Designing a minibinder against an Acetobacter GDSL-family lipolytic protein

The target is a lipolytic protein of the G-D-S-L family from Acetobacter, and the sequence used here may be just one domain of it.

Target sequence: MAQHESHRDGLPAGDAVGQAKEQTSPDTQRDAQGCSVGVSGLGEGKTGGSAHEASQRDQVAFSGGASPSEEGAAAVRLPRVRQKLLAAEPLRVTLFGSSTTEGVGASSPATSYAGVFETCIRPYASGGLTVINRGIGGQGAAEMQARLPAVLADQPDLVIWQGGVNDPLTGVPLPRFEDMTRQDLQAICATGADVALMDLQWCRLLDECPAAPAFQAAVHAMGQALHLPVFPRLARMHAWGKELGVGREDLSPDGVHMYDFGYRLLGQAVADWVLTLAGIAQTRAIEP

The binder is an 86-residue minibinder that starts as: MSRREREAKRQLRNQIDKTDMMIMIAKLQHKGREPTEEEVDEALEELMEKMAEDEDIDEEDIPSYEELKEMYDEVVEDLKNGRGLI

In silico complex, binder last:
Amino acid sequence: MAQHESHRDGLPAGDAVGQAKEQTSPDTQRDAQGCSVGVSGLGEGKTGGSAHEASQRDQVAFSGGASPSEEGAAAVRLPRVRQKLLAAEPLRVTLFGSSTTEGVGASSPATSYAGVFETCIRPYASGGLTVINRGIGGQGAAEMQARLPAVLADQPDLVIWQGGVNDPLTGVPLPRFEDMTRQDLQAICATGADVALMDLQWCRLLDECPAAPAFQAAVHAMGQALHLPVFPRLARMHAWGKELGVGREDLSPDGVHMYDFGYRLLGQAVADWVLTLAGIAQTRAIEP
Amino acid sequence: MSRREREAKRQLRNQIDKTDMMIMIAKLQHKGREPTEEEVDEALEELMEKMAEDEDIDEEDIPSYEELKEMYDEVVEDLKNGRGLI
């Protein structure tokens, strides 16, 4: 009974989902500050290391009526994504994480968060799009750090990091999670890739986990300290519950995973968020 | 209900059971020490009683005590190896 759930579909971890379309791009990799201070995601008008403030700004920009191109030009947080999309150059995205990224609970790869994200971005990626899925369910910071070489070898223009959800459940000390994750994020930034983080999900298991709030806060604190945008999934799932009149278990039916309904909302929202942070107008026509 | 729908419902039920098991384990570990065998047995009995009282769980889908204990051992082993549910 319990065994078949820990062996999802019987495939080895790490390379089963979403990596069929790898392209090698010529390398402009530098030890440069791909997600460094020069891109500036530091909260304007505050000393803020506050995850709350960063989430509010992201939510307002995402839901606002302001033109994405005007706002994006003034506050571009994903400049490499912007460059690739506007110049019609190939865009490579690595999704790096645990079960949300793997798509546990999705009825197919296309209905997973990664599949929905790819579908939503594709119309804007006229120069080509490769989305590489590096999700393995159940893994914490140590296991993700062990997989970092594969993420770097993907030569991504954007990495969306999704973690910190298993570590509080498996008893990983918070400082250890922070140290390993910061090392990983800094290594990815050093390649010149854009980096974005995703915070914890809203689900029954994590609501019952006393350590989870500290890890939630740590993800936002690392985003603030490294000047990296954080997709506020926890807050967004609460908002979806309210806006759509659904409950927590409609968005995470097994008490953990998001399944097709939740993944559709997540993939659409993350894609829209990435385009906003790259300053890409959603209604801009793509010239032939 | 089609065969595919029945299998999906069974798979979802199994994942819900693992979630409940993980929550139970977290409560036992709240004490800051290894739970005793008696503490584990009592918690497993409480979980099984909750499952038996749940009107949404078909009687044939209620695991035996031995099946819950096996699931407990598997989840504990996964946690020791740094493997969570998420």

The site on the target is built from both helices and loops. The binder's first helix lies across the target's loop from P253 to Y259 and its helical residues R204, L205 and E208. The binder's C-terminal tail reaches toward the target's S98, G138, N166 and H257, and its third helix meets the target's T170. Every structure and every effect on binding described here is computed, not measured. Each mutant is made from, and compared with, the current lead, which at first is the starting design.

The binder's last residue, I86, hydrogen bonds through its backbone to the target's S98, G138 and N166, and nestles among V165, L169, L205, L206 and V256. Is the binder worse after I86T? No, it is predicted to bind about the same. Threonine gives up the target's G138, L169, L205 and L206, but gains hydrogen bonds to S99 and Q201. The new polar contacts may offset the lost hydrophobic ones. The mutation is not kept.

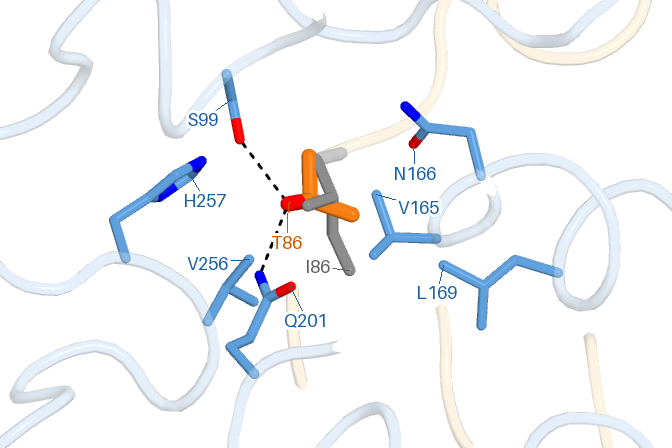
I86T, with the old side chain in gray, the new one in orange, and target residues including S99, N166 and Q201 in blue. Only one of the repeated predictions is pictured each time, with dashes for its possible hydrogen bonds; the text follows the consensus of the predictions, so the two can differ.

N14, on the binder's first helix, has no steady contact with the target. Does the binder bind better with N14K? No, predicted binding is about the same. Lysine finds no lasting partner either, so its positive charge probably has little to act on. The current lead stands.

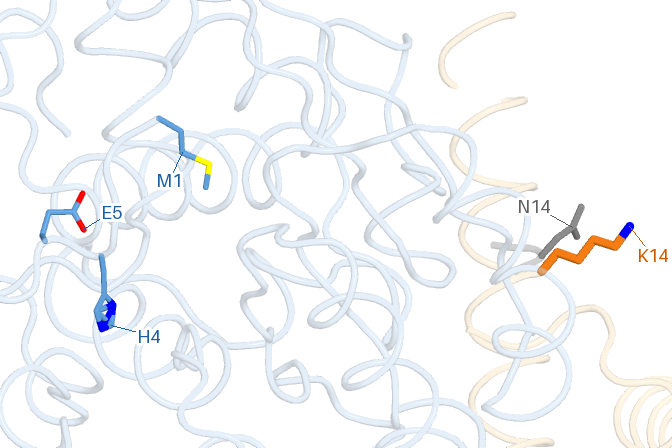
N14K, shown with the target's M1, H4 and E5.

N14D puts a negative charge in place of the same unengaged asparagine. Is this mutant better, worse or the same as the current lead? The same, by prediction. Aspartate makes no steady contact, and although the backbone bond from the binder's I86 to the target's S98 disappears, there is no evident cost. Neither charge is carried forward.

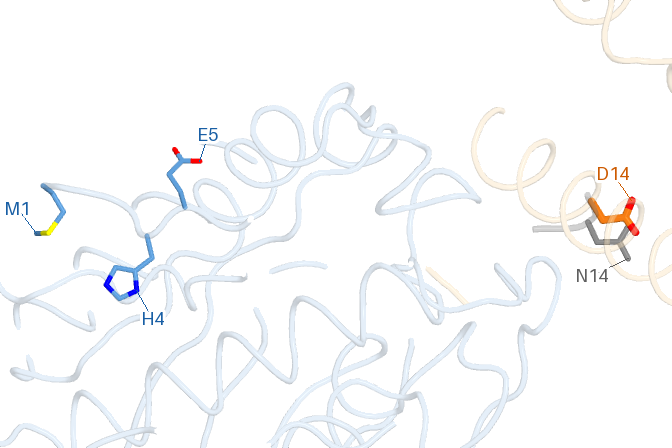
N14D, shown with the target's M1, H4 and E5.

The binder's I23, on the first helix, rests against the target's R204, L205 and E208. Does I23R raise binding? It doesn't; it lowers predicted binding sharply. The mutant cannot be placed on the target reliably, so its contacts are unknown. Isoleucine plausibly suits the nonpolar surface formed by the leucine and the carbon stems of its charged neighbors, whereas a long arginine may fit poorly and be repelled by the target's R204. Isoleucine stays.

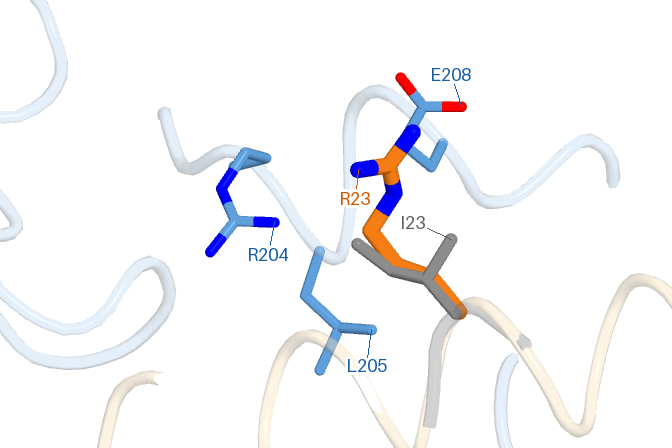
I23R laid onto the earlier design's pose, with the target's R204, L205 and E208.

L79, on the binder's third helix, leans on the target's T170. Is the binder worse after L79A than the current lead is? No, it is expected to bind about as well. Alanine only grazes that threonine, which suggests that the leucine's contact contributes little. The current lead is unchanged.

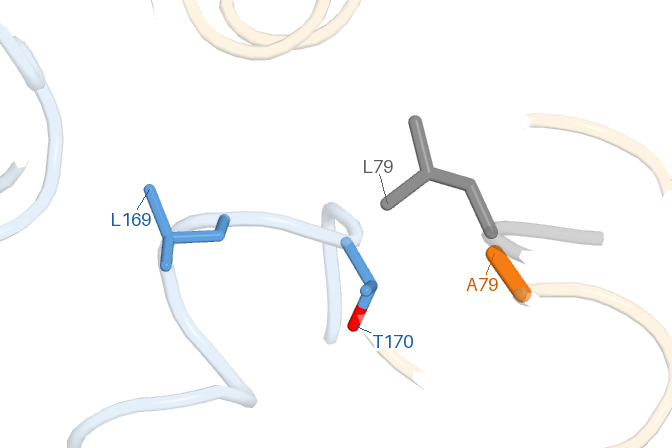
L79A, with the target's L169 and T170.

T19, on the binder's first helix, sits against the target's L205, G255 and V256 and hydrogen bonds to the backbone of D254. Does the binder bind better with T19I? No, it is predicted to bind far worse. Isoleucine touches the same three residues but has no hydroxyl to make the hydrogen bond. The binder shifts, and its tail suffers too: L85 loses its bond to the target's H257, and I86 loses the target's S98 and L206. The likely reading is that a small polar side chain holds the helix in place against the target's loop, and a bulkier nonpolar one displaces it. Threonine is retained.

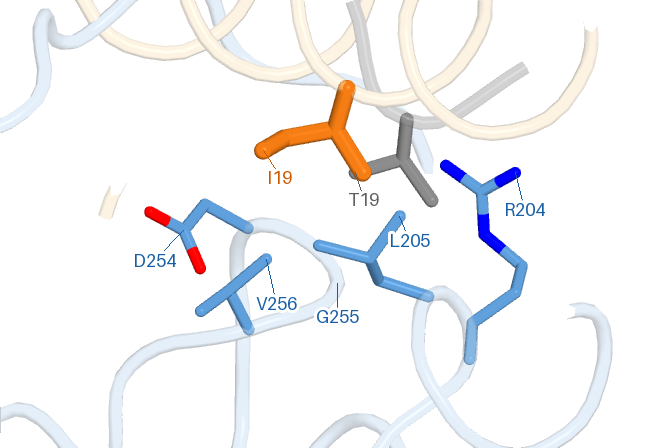
T19I, with the target's R204, L205, D254, G255 and V256.

In the binder's tail, L85 lies against the target's L205 and V256, and its backbone bonds to N166 and H257. Is the L85K mutant better, worse or the same? Its computed binding is about the same. Lysine touches the target's V104 instead and keeps only the H257 bond, while the binder's I86 loses contact with the target's L206. The tail seems able to accommodate a different long side chain here, though without gain, and the mutation is set aside.

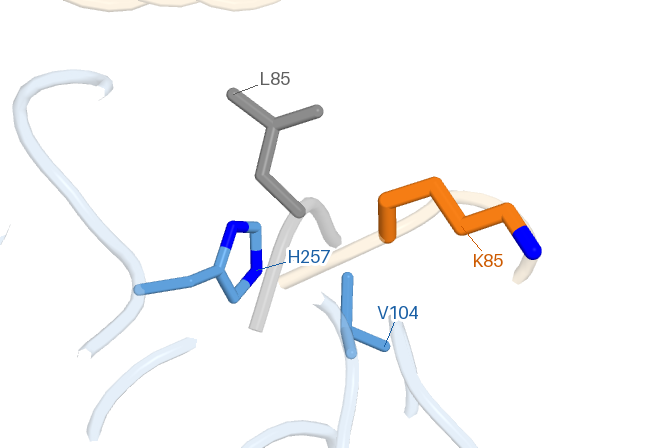
L85K, with the old binder laid onto the new pose and the target's V104 and H257 drawn.

Q11, on the binder's first helix, makes no lasting contact with the target. Does Q11Y raise binding? It doesn't; predicted binding is flat. The new tyrosine reaches the target's Y259, and the binder shifts position. Aromatic rings can pair favorably, but this contact may be too peripheral to matter, or the shift may cancel its benefit. Glutamine stays.

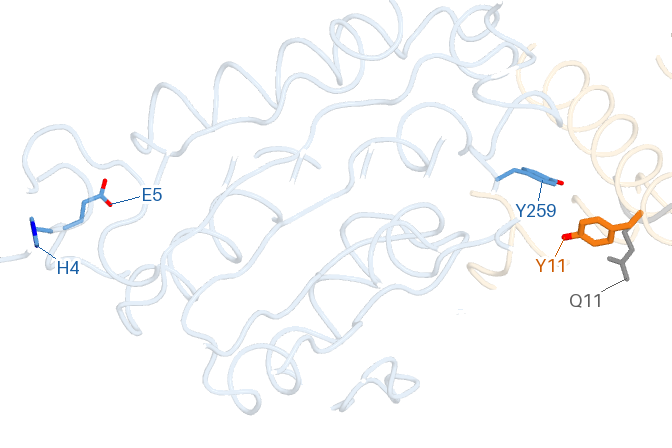
Q11Y, with the target's H4, E5 and Y259.

I86G removes the binder's last side chain, which touches the target's V165, L169, L205, L206 and V256. Is the binder worse after this mutation than the current lead is? No, it is predicted to bind better, and this mutant becomes the current lead. Glycine loses those hydrophobic contacts and the bond to the target's G138, but its backbone still bonds to S98 and N166 and now also to S99. Threonine reaches the target's S99 too, without a gain, so those bonds alone are unlikely to be the explanation. Perhaps the branched side chains of isoleucine and threonine both constrain the chain's end, while glycine lets it settle among its polar partners with less strain.

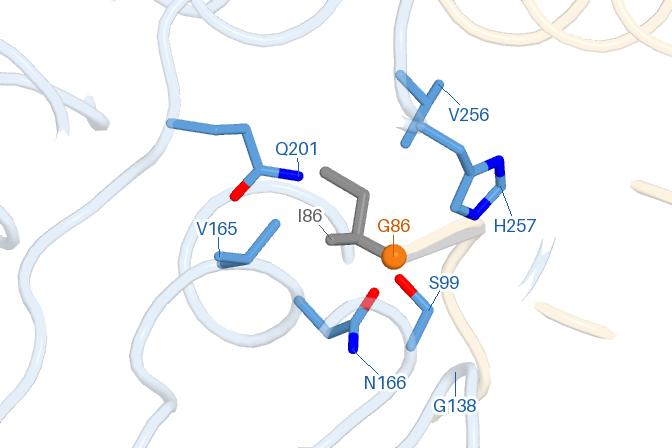
I86G, with target residues including S99, G138, N166 and H257.

G84, also in the binder's tail, forms a backbone-to-backbone hydrogen bond with the target's G138. Does the binder bind better with G84Y? No, its modelled binding is far worse. Tyrosine only brushes the target's G138 and N166, and the hydrogen bond is gone. The binder's L79 also loses the target's T170, and its L85 loses the target's N166 and L205. Glycine probably permits a close approach or a backbone bend that a bulky ring cannot, and it remains in the current lead.

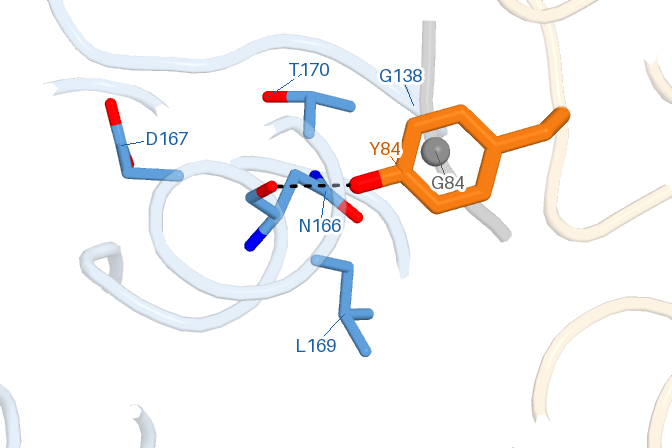
G84Y, with target residues including G138, N166 and T170.

Q15, on the binder's first helix, lies against the target's D254. Is the Q15E mutant better, worse or the same? About the same, in the prediction. Glutamate keeps the contact, although it brings two negative charges close together. Surrounding water may soften the repulsion. The mutation is not adopted.

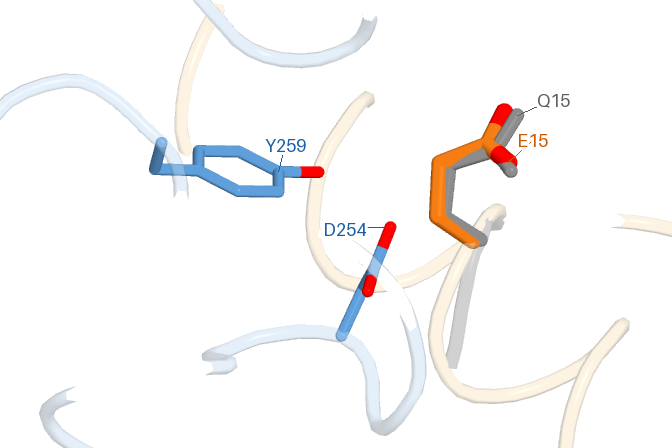
Q15E, with the target's D254 and Y259.

One helical turn earlier, the binder's L12 fits against the target's P253, D254 and Y259. Does L12G raise binding? It doesn't; computed binding falls steeply. Glycine makes no steady contact with the target. Proline and tyrosine rings offer a good surface for a leucine, so leaving them uncovered is the likely cost, and glycine may also weaken the helix. Leucine is kept.

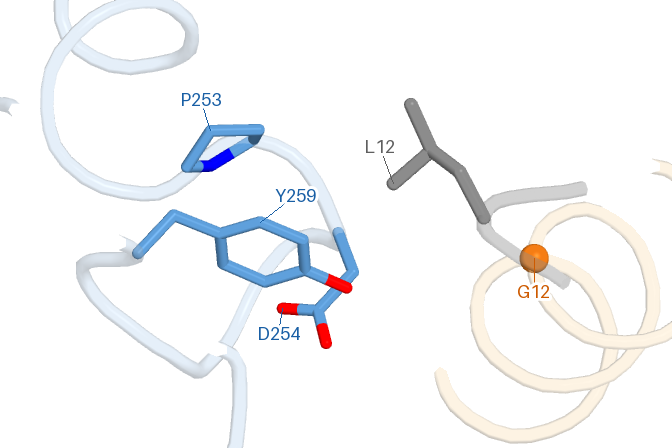
L12G, with the target's P253, D254 and Y259.

The binder's N14 still has no steady partner on the target. Is the binder worse after N14Y than the current lead is? No, it is predicted to bind better, and N14Y joins I86G in the current lead. Tyrosine makes no steady contact either, so the contacts do not explain the gain. Lysine and aspartate make little difference at this position, though both are tested without I86G, so the comparison is imperfect.

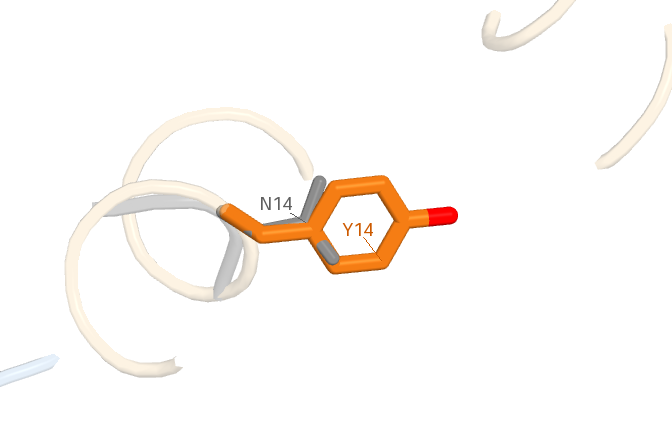
N14Y, with the old binder laid onto the new pose and no target residue close enough to draw.

R4, near the start of the binder's first helix, does not engage the target. Does the binder bind better with R4E? No, it is expected to bind about the same. Glutamate is likewise unengaged, which is probably why reversing the charge matters little. Elsewhere, the binder's I23 loses its contact with the target's R204. The current lead holds.

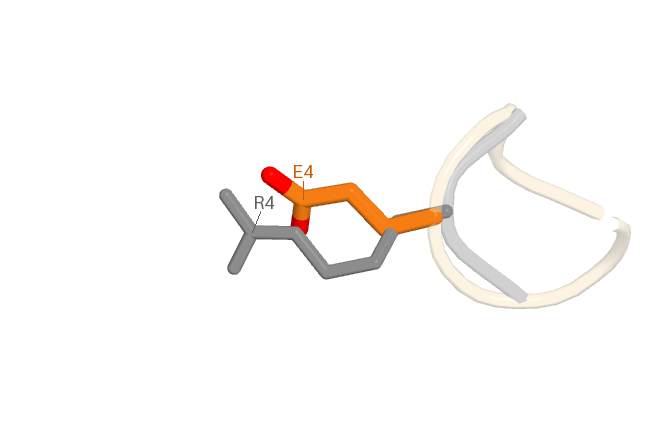
R4E, with no target residue close enough to draw.

H30, toward the other end of the binder's first helix, also lacks a steady target contact. Is the H30Y mutant better, worse or the same? Predicted binding is about the same. The pose shifts, but tyrosine finds no partner, apparently because it lies too far from the target. Histidine stays.

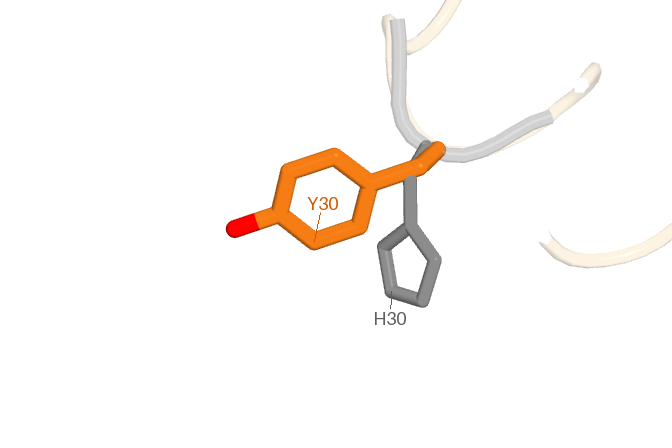
H30Y, with the old binder laid onto the new pose and no target residue near enough to show.

L79V shortens the binder's third-helix leucine, which rests on the target's T170. Does it raise binding? It doesn't; modelled binding is flat. The binder shifts, and valine makes only glancing contact with the target's L169 and T170. As with alanine, the result suggests that little depends on a full-length leucine here. The mutation is not carried forward.

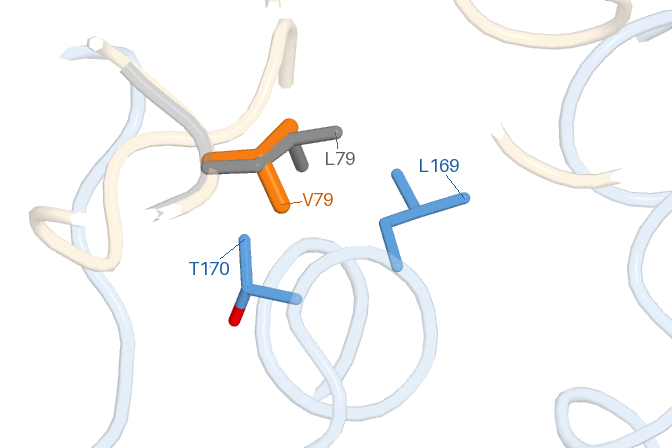
L79V, with the target's L169 and T170.

K9, on the binder's first helix, has no lasting contact with the target. Is the binder worse after K9L than the current lead is? No, it is predicted to bind about the same. Leucine gains no steady contact, the pose shifts, and the binder's I23 no longer touches the target's R204. A hydrophobic side chain presumably offers little without a surface to cover, and lysine is retained.

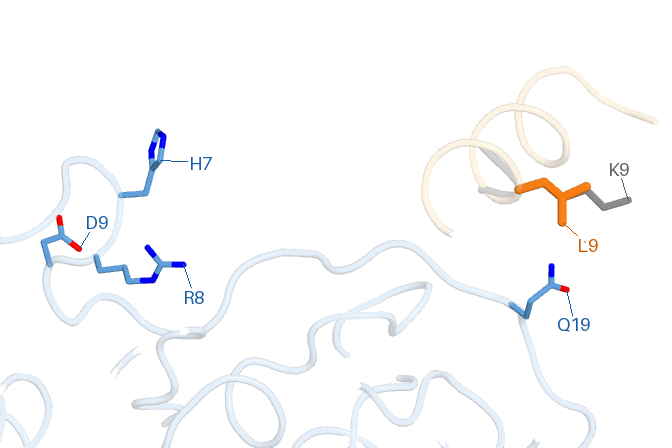
K9L, with the target's H7, R8, D9 and Q19.

The best design overall carries I86G and N14Y. It is predicted to bind far better than the starting design, and its interface is modelled with confidence.

Final sequence: MSRREREAKRQLRYQIDKTDMMIMIAKLQHKGREPTEEEVDEALEELMEKMAEDEDIDEEDIPSYEELKEMYDEVVEDLKNGRGLG

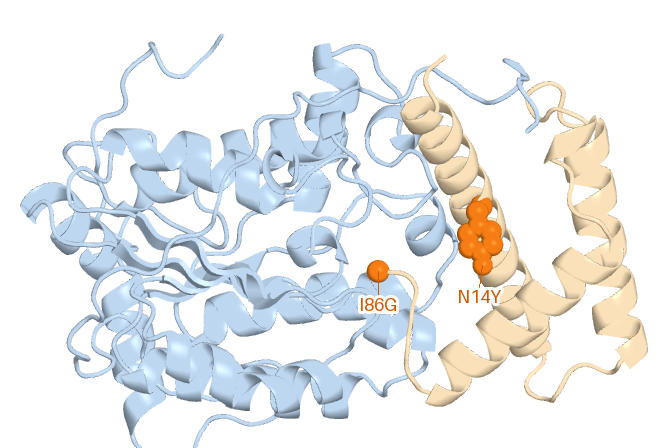
The final complex, with the target in pale blue, the binder in pale orange, and the side chains changed by N14Y and I86G as orange spheres.

What does this target want from a binder? Along the binder's first helix, the predictions favor a hydrophobic L12 against the target's P253 and Y259, a small hydroxyl-bearing T19 bonded to the backbone of the target's D254, and a nonpolar I23 against the target's L205 and its neighbors. Each preference rests on a single substitution. The binder's I16 and M22 also touch the target, and its D20 forms a salt bridge with the target's R204, but their importance is untested.

In the binder's tail, the predictions favor backbone hydrogen bonding over bulk, with G84 meeting the target's G138 and G86 meeting its S98, S99 and N166. They also favor tyrosine at binder position 14, for no reason visible in the contacts, and are indifferent to the mutations tried at positions 4, 9, 11, 15, 30, 79 and 85. They argue against removing the side chain at 12, exchanging the threonine at 19 for a larger nonpolar residue, placing arginine at 23, or putting a bulky ring at 84.